# Mutating a minibinder against phosphopantetheine adenylyltransferase

The target was bacterial phosphopantetheine adenylyltransferase, an enzyme of coenzyme A biosynthesis. Its binding site combined a β-strand, a neighbouring helix bearing hydrophobic side chains, and several charged residues.

Target sequence: MSTVLYPGTFNPIHNGHADLVQRASILFDNVVLGIATSPQKDPSVLALRVDLAKLALAHLDNVDVQGFHGLTVDFAKKIGASVILKGIRTVTDFEYEFQMLNMNRVLNPSLETIFLAPSEEFSYISSTLVRQIASYGGDIGHFVHPAIAEAVKDGQIS

Starting binder, 89 residues: SKLRRFTMIIDGKGVRTTLTFTMKEESDEESDNLVHEAMKSFLKAQFDLYKEVDDPKEIKKRAEKLVKDAKDRIKDNPYLSATSTVELV

Predicted complex (target, then binder):
Amino acid sequence: MSTVLYPGTFNPIHNGHADLVQRASILFDNVVLGIATSPQKDPSVLALRVDLAKLALAHLDNVDVQGFHGLTVDFAKKIGASVILKGIRTVTDFEYEFQMLNMNRVLNPSLETIFLAPSEEFSYISSTLVRQIASYGGDIGHFVHPAIAEAVKDGQIS
Amino acid sequence: SKLRRFTMIIDGKGVRTTLTFTMKEESDEESDNLVHEAMKSFLKAQFDLYKEVDDPKEIKKRAEKLVKDAKDRIKDNPYLSATSTVELV
Repeated sequence: MSTVLYPGTFNPIHNGHADLVQRASILFDNVVLGIATSPQKDPSVLALRVDLAKLALAHLDNVDVQGFHGLTVDFAKKIGASVILKGIRTVTDFEYEFQMLNMNRVLNPSLETIFLAPSEEFSYISSTLVRQIASYGGDIGHFVHPAIAEAVKDGQIS
Repeated sequence: SKLRRFTMIIDGKGVRTTLTFTMKEESDEESDNLVHEAMKSFLKAQFDLYKEVDDPKEIKKRAEKLVKDAKDRIKDNPYLSATSTVELV
């Protein structure tokens, strides 16, 4: 039984992330979307972000969402994931992720890494851009699940 | 020796391209750099292919060459191996 971990900040989760999770759900028996946070962050915000991501992914039967802090490799071990999924949109993304992969190899040599590129339709979406549009009062409904758009608009998550 | 695998899966315009590099645990920095450069070169070429070609059959034909080129980069290194598939989806 194969379990893949898709780790990230997902701040916020957007349609590009959802596309990658859906593609991973076809390839693996179980997918865990891991929302990384720092220990100084309010735990209730993390719980809300987890609940919102579950809503966005509710139609996928083999997907779970969990929050975590600390090293991604430690979380992967905790949940029994032997594979880490990384999304890449550009060659620059790959350069960064390959450096991180080498560091993770030292910490857990057994982890495999899979790189997925988003479909062309979603390749332009980034959490940074979504947050910037929202900060100017723009409509982010084209880029995120409606529940997430509402939560961002109401100031419940940023 | 323990094996490490790095897999790229690139979907676009009805074509799924999968490229997997397998490395022996005792591989050195030169082998790591070779995999890095092969993956980078492949990724760049694959993204360029999707920008320039719309026909899935032509994309598949060209992607077959790109994965072959990537595998050729590492074929003489005894610590490395590669497999690939290109599928209409």

In the starting model, the binder's first strand paired with the target strand at Thr113 and Phe115, while its first helix lay across target Val91, Phe94, Glu95 and Phe98. All structures and binding outcomes here were computed, not measured.

## Round 1: R5E+D32P+F47W

Benchmarked against the starting design, R5E+D32P+F47W ranked lower for predicted binding. Binder Arg5 had formed a salt bridge with target Glu112, whereas Glu5 set two negative charges side by side. Pro32 gave up the bridge to target Arg105 and put a poor helix former in the first helix. Trp47 kept the phenylalanine's contacts, so the other two mutations seemed likelier causes.

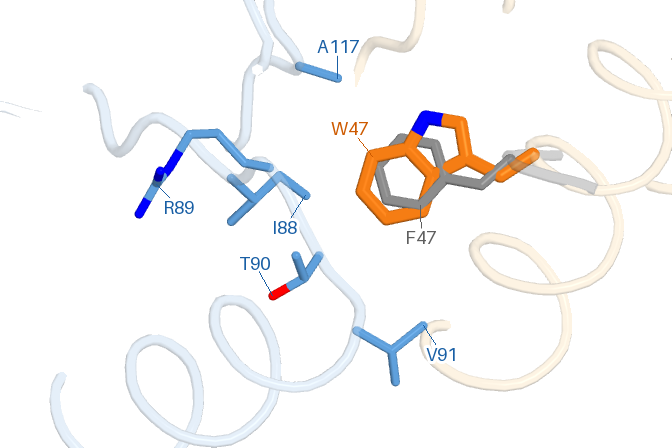
F47W, with the old side chain gray, the new one orange, and target residues including Arg89, Thr90 and Ala117 blue. Here and below, any dashes link polar atoms that lie close in one sampled model; only those that persist from model to model count as bonds in the text.

## Round 2: R5Y+M8R+L43M+F47I

Following R5Y+M8R+L43M+F47I, the target was predicted to be bound far worse than by the running best. The variant could not be placed reliably, leaving its contacts unknown. Binder Met8 had rested against target Phe94 and Phe115, a plausibly hostile setting for a charged arginine, but the other three mutations also altered interface residues.

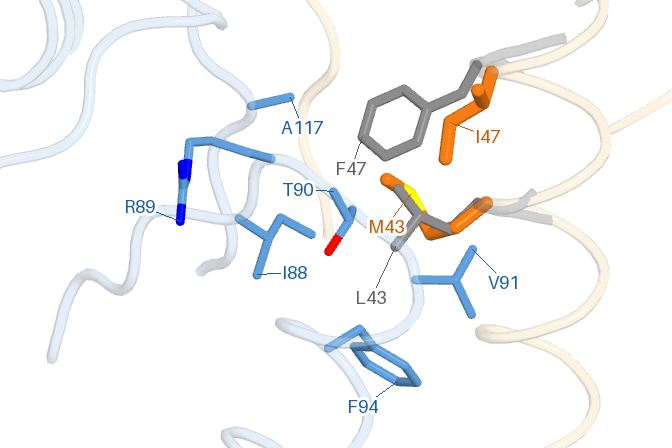
F47I and L43M laid onto the earlier design's pose, near target Ile88, Arg89, Thr90 and Phe94.

## Round 3: D32E+L80W+T83S

Given D32E+L80W+T83S, the binder was expected to bind the target better, and this became the running best. The longer Glu32 kept the salt bridge to target Arg105. Trp80 and Ser83, in the binder's third strand, made no lasting target contact. Elsewhere, binder Phe6 gained target Phe98, while a few interactions lapsed, including binder Thr7's backbone hydrogen bond to target Thr113. The contacts did not clearly explain the gain.

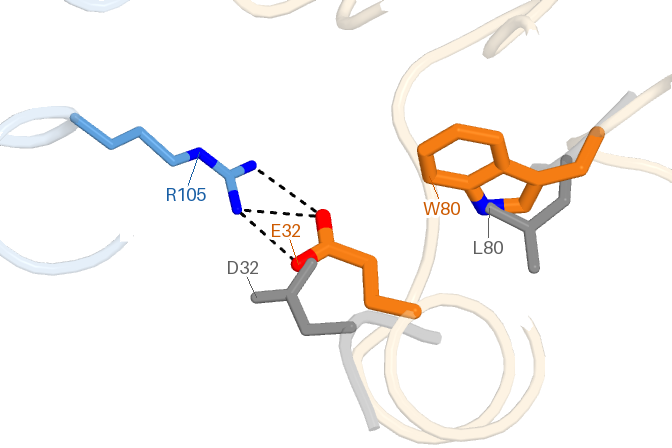
D32E and L80W, shown with target Arg105.

## Round 4: D11E+M39F+F47L

For D11E+M39F+F47L, the direction of predicted binding was downward. Binder Glu11 kept the aspartate's charge but lost its salt bridge to target Arg23. On the first helix, Phe39 held target Phe94 but not Phe98, and Leu47 only grazed target Arg89, where phenylalanine had also reached Thr90 and Ala117. Preserving charge or hydrophobicity apparently did not preserve fit.

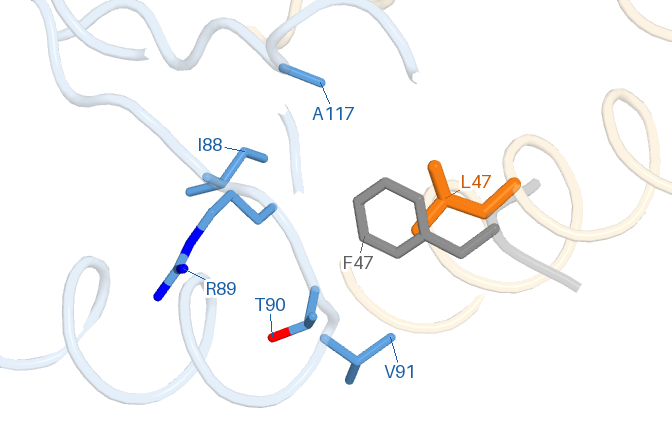
F47L beside target Arg89, Thr90 and Ala117.

## Round 5: S1V+I9W+K44Y

Against the running best, S1V+I9W+K44Y ranked far lower for predicted binding. No trustworthy complex emerged. Binder Ile9 had made backbone hydrogen bonds to target Phe115 and Ala117 and leaned on Leu116, so a bulky tryptophan may have obstructed strand pairing. Binder Lys44 had touched target Val91, and its replacement could also have mattered.

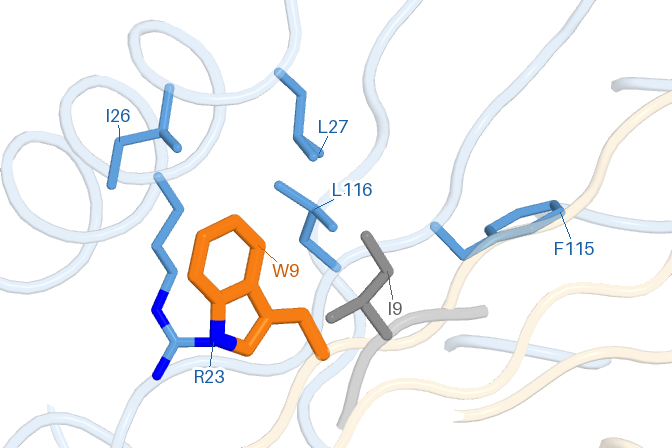
I9W among target Ile26, Leu27, Phe115 and Leu116.

## Round 6: T7N+I9L+L43V

After T7N+I9L+L43V, the target was modelled as bound less well than by the running best. Binder Asn7 added a hydrogen bond to target Glu112, and Val43 kept target Ile88 and Phe94 while adding Val91. Leu9, however, lost the backbone bond to target Ala117. Threonine and isoleucine are β-branched and favor strands, so replacing both may have loosened the binder's pairing edge.

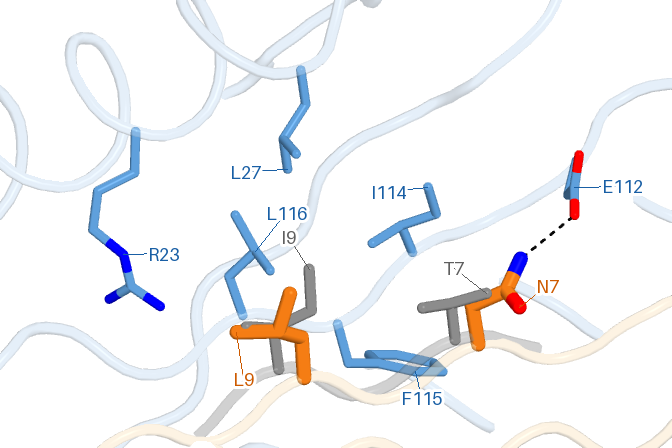
I9L and T7N along target Glu112, Ile114, Phe115 and Leu116.

## Round 7: T7Y+M8H+E32D+K40R

With T7Y+M8H+E32D+K40R, the binder was expected to bind worse. Tyr7 gained contact with target Ile114 and Arg40 formed a salt bridge with target Glu95, but the bridges from binder positions 5 and 32 disappeared. His8 still met target Phe115, although its polar ring probably suited that hydrophobic surface less than methionine had.

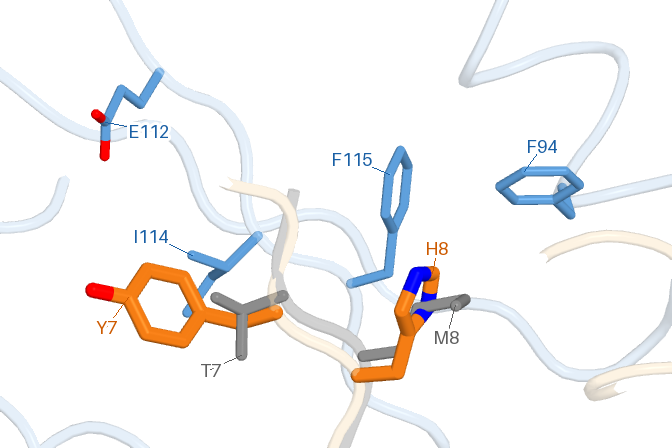
T7Y and M8H near target Phe94, Ile114 and Phe115.

## Round 8: L3V+M8L+F47T

Predicted binding moved sharply downward with L3V+M8L+F47T. Binder position 3 stayed off the target, and Leu8 reached both target Phe94 and Phe115. The small, polar Thr47 lost the ring's whole footprint on target Arg89, Thr90 and Ala117, making it the leading suspect, though it was not tested alone.

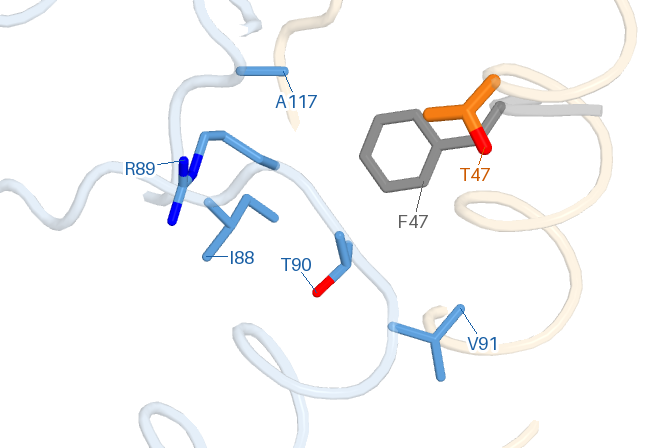
F47T with target Arg89, Thr90 and Ala117.

## Round 9: D11Q+E32A+F47Y

Compared with the running best, D11Q+E32A+F47Y ranked far lower for computed binding. The binder's neutral Gln11 and Ala32 gave up salt bridges to target Arg23 and Arg105, respectively. Tyr47 hydrogen-bonded to the backbone of target Arg89 but left Thr90 and Ala117. The new bond apparently could not offset the combined losses.

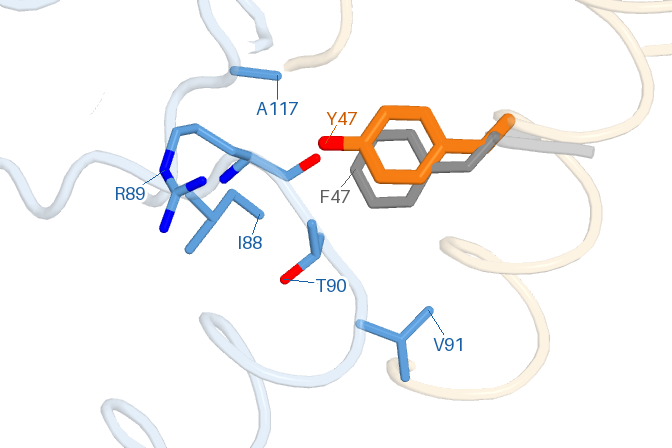
F47Y near target Ile88, Arg89, Thr90 and Ala117.

## Round 10: D11S+M23E+E32D

Following D11S+M23E+E32D, the target was predicted to be bound better, and the variant became the running best. Binder Ser11 replaced the salt bridge to target Arg23 with backbone and side-chain hydrogen bonds. Neither Glu23, in the binder's second strand, nor the restored Asp32 contacted the target steadily, so the bridge from position 32 appeared dispensable here. Binder Lys40 gained a salt bridge with target Glu95, and Phe47 reached target Ile88; either may have helped.

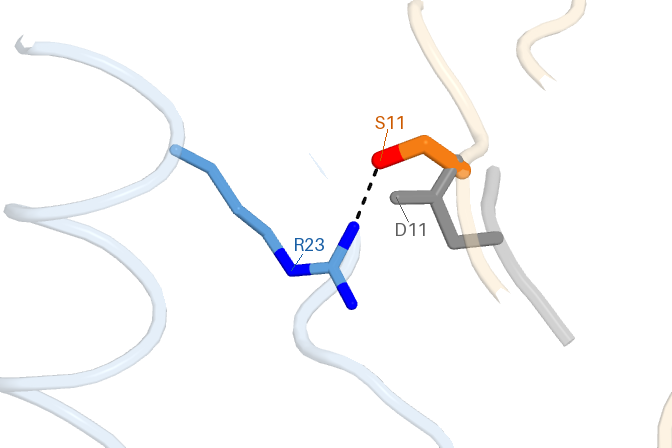
D11S beside target Arg23.

## Round 11: R4P+G12E+H36K+Y79D

Given R4P+G12E+H36K+Y79D, the binder was expected to bind better, and all four mutations were carried forward. Pro4, in a binder loop, stayed against target Arg105 without arginine's like charge. Glu12 formed a salt bridge with target Arg23 and a hydrogen bond to the backbone of target Glu120. Both plausibly improved the charge match.

Lys36 kept only target Phe98 of the histidine's partners, and Asp79 stayed off the target. Meanwhile, binder Phe6 spread onto target Phe94, Thr113 and Phe115. No single mutation could be credited.

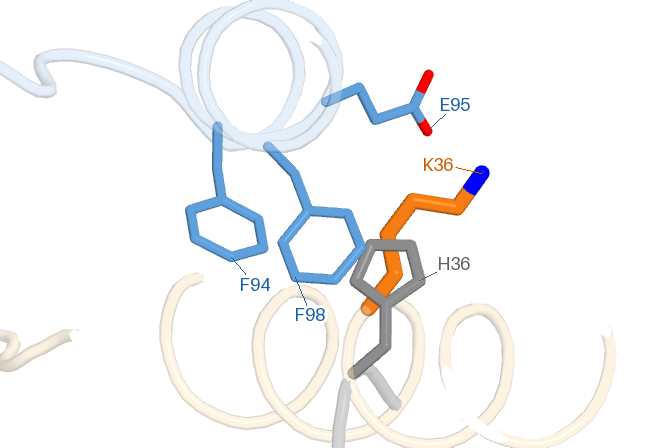
H36K facing target Phe94, Glu95 and Phe98.

## Round 12: L3K+F6P+S11E

For L3K+F6P+S11E, predicted binding went steeply downward. Binder Phe6 had nestled among target Phe94, Phe98, Leu101, Thr113 and Phe115, whereas Pro6 retained only Leu101. Proline lacks both the aromatic ring and the backbone NH used in sheets, making it the probable cause. Binder Lys3 remained peripheral, and Glu11 kept the backbone bond to target Arg23.

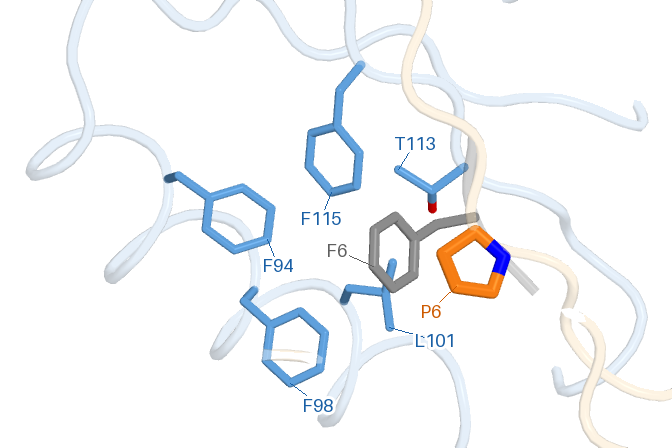
F6P among target Phe94, Phe98, Leu101, Thr113 and Phe115.

## Round 13: F6P+F47Y+K68E

Benchmarked against the running best, F6P+F47Y+K68E ranked far lower for modelled binding. Binder Pro6 lost target Phe94, Phe98 and Thr113, and nearby Met8 came away from target Phe115. Tyr47 traded target Arg89 for Glu120 and a hydrogen bond to the Pro118 backbone. Glu68, on the binder's second helix, lay outside the interface. Lost hydrophobic packing again seemed the likeliest explanation.

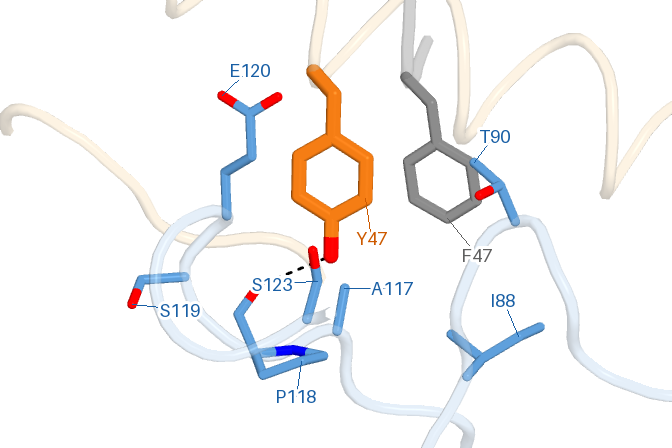
F47Y with target Thr90, Pro118 and Glu120.

## Round 14: L3F+M8G+S11N+E23F

After L3F+M8G+S11N+E23F, the target was predicted to be bound much less well than by the running best. Binder Met8 had filled the space by target Ile88, Phe94 and Phe115; glycine only brushed Phe115, probably leaving a cavity and a floppier strand. Binder Glu23 had acquired a salt bridge to target Arg105 in the running best, which Phe23 could not maintain.

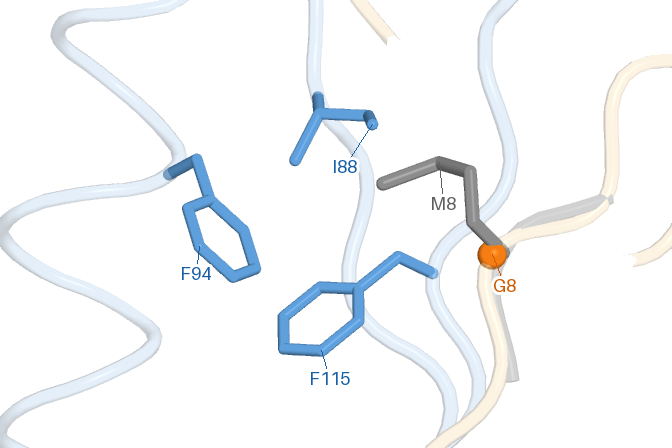
M8G beside target Ile88, Phe94 and Phe115.

## Round 15: F6N+E12N+K36L

With F6N+E12N+K36L, the binder was expected to bind far worse. The small, polar Asn6 kept only target Leu101, and neutral Asn12 lost both the salt bridge to target Arg23 and the bond to Glu120. Binder Leu36 added contact with target Phe94, apparently too little to compensate.

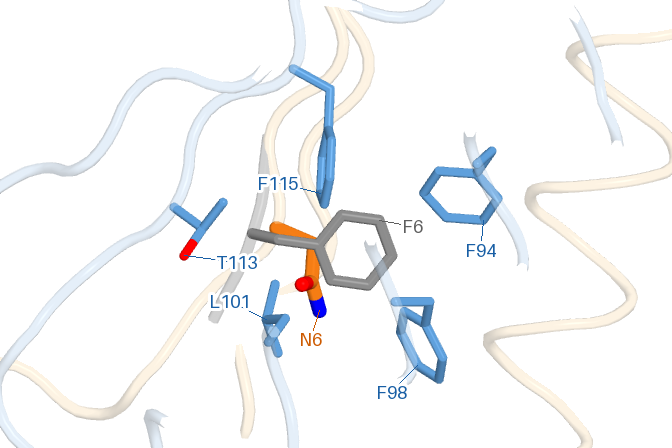
F6N near target Phe94, Phe98, Leu101 and Phe115.

## Round 16: P4Q+F6P+D32E+K44F

The direction of computed binding for P4Q+F6P+D32E+K44F was strongly downward. Binder Gln4 stayed against target Arg105, Glu32 formed a salt bridge with that arginine, and Phe44 settled onto target Val91. Pro6, however, merely skimmed target Leu101, Thr113 and Phe115, suggesting that gains elsewhere could not replace the missing ring.

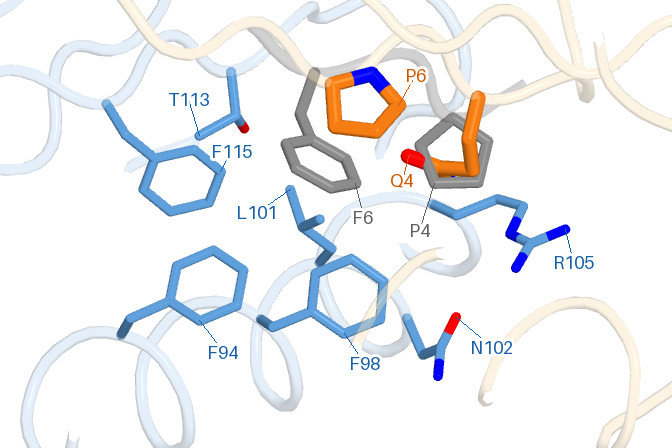
F6P and P4Q with target Phe98, Leu101, Arg105 and Phe115.

## Round 17: F6I+M8Y+K36I

Set against the running best, F6I+M8Y+K36I ranked far lower for predicted binding. Binder Ile6 lost target Phe94 and Thr113, while Tyr8 exchanged target Ile88 and Phe94 for Ala117. Ile36 picked up target Phe94 and Glu95 without rescuing the design. Since isoleucine is hydrophobic and suits strands, side-chain shape probably mattered too.

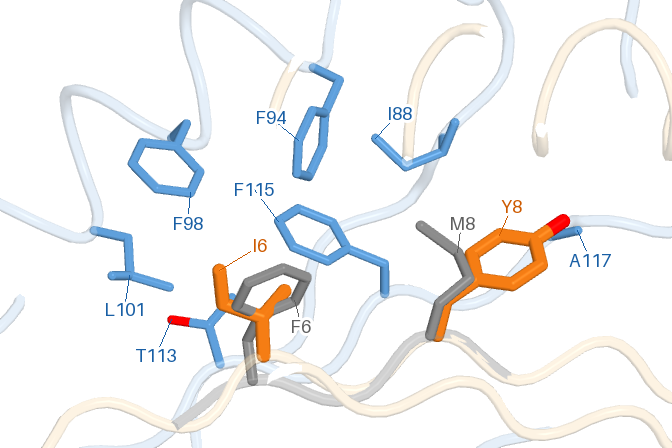
F6I and M8Y among target Ile88, Phe94, Phe98 and Phe115.

## Round 18: I9P+E12A+F47Y

Following I9P+E12A+F47Y, the target was expected to be bound far worse than by the running best. The variant's placement was too uncertain to assign contacts. Binder Pro9 lacked the backbone NH for pairing with target Phe115, and Ala12 lacked the charge for target Arg23. Either loss, or the added hydroxyl at binder position 47, could have contributed.

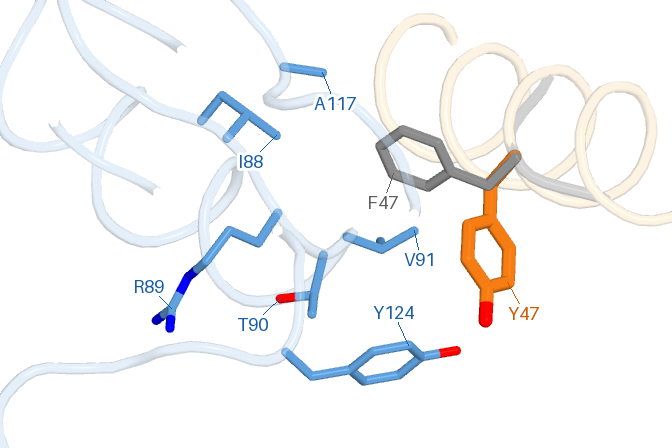
F47Y laid onto the earlier design's pose, near target Arg89, Thr90, Ala117 and Tyr124.

## Overall best: R4P+D11S+G12E+M23E+H36K+Y79D+L80W+T83S

The design from round 11 was the overall best. It ranked far above the start for predicted binding, and its interface was modelled with confidence. It combined the mutations of rounds 3, 10 and 11, with position 32 back at its original aspartate.

Final sequence: SKLPRFTMIISEKGVRTTLTFTEKEESDEESDNLVKEAMKSFLKAQFDLYKEVDDPKEIKKRAEKLVKDAKDRIKDNPDWSASSTVELV

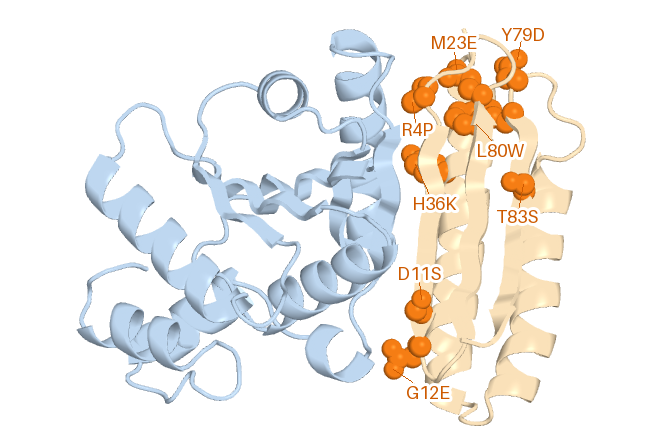
The final complex, with the target pale blue, the binder pale orange, and side chains differing from the start as orange spheres.

## What the target wanted from a binder

The predictions favored a binder strand paired with target Thr113 and Phe115 through β-branched Thr7 and Ile9, with aromatic Phe6 and flexible, hydrophobic Met8 covering the patch around target Phe94 and Phe115. On the binder's helix, they favored hydrophobic Met39 and Leu43 against target Phe94, and Phe47 against target Arg89 and Thr90. Every variant that altered binder position 6, 8, 9 or 47 fared worse, although each carried other mutations too.

Around this core, the predictions favored matching polar partners: binder Ser11 and Glu12 for target Arg23, neutral Pro4 and acidic Glu23 for target Arg105, and Lys40 for target Glu95. They disfavored variants with proline in the pairing strand, small or polar residues at binder positions 6 and 8, bulk at position 9, or an acid facing target Glu112.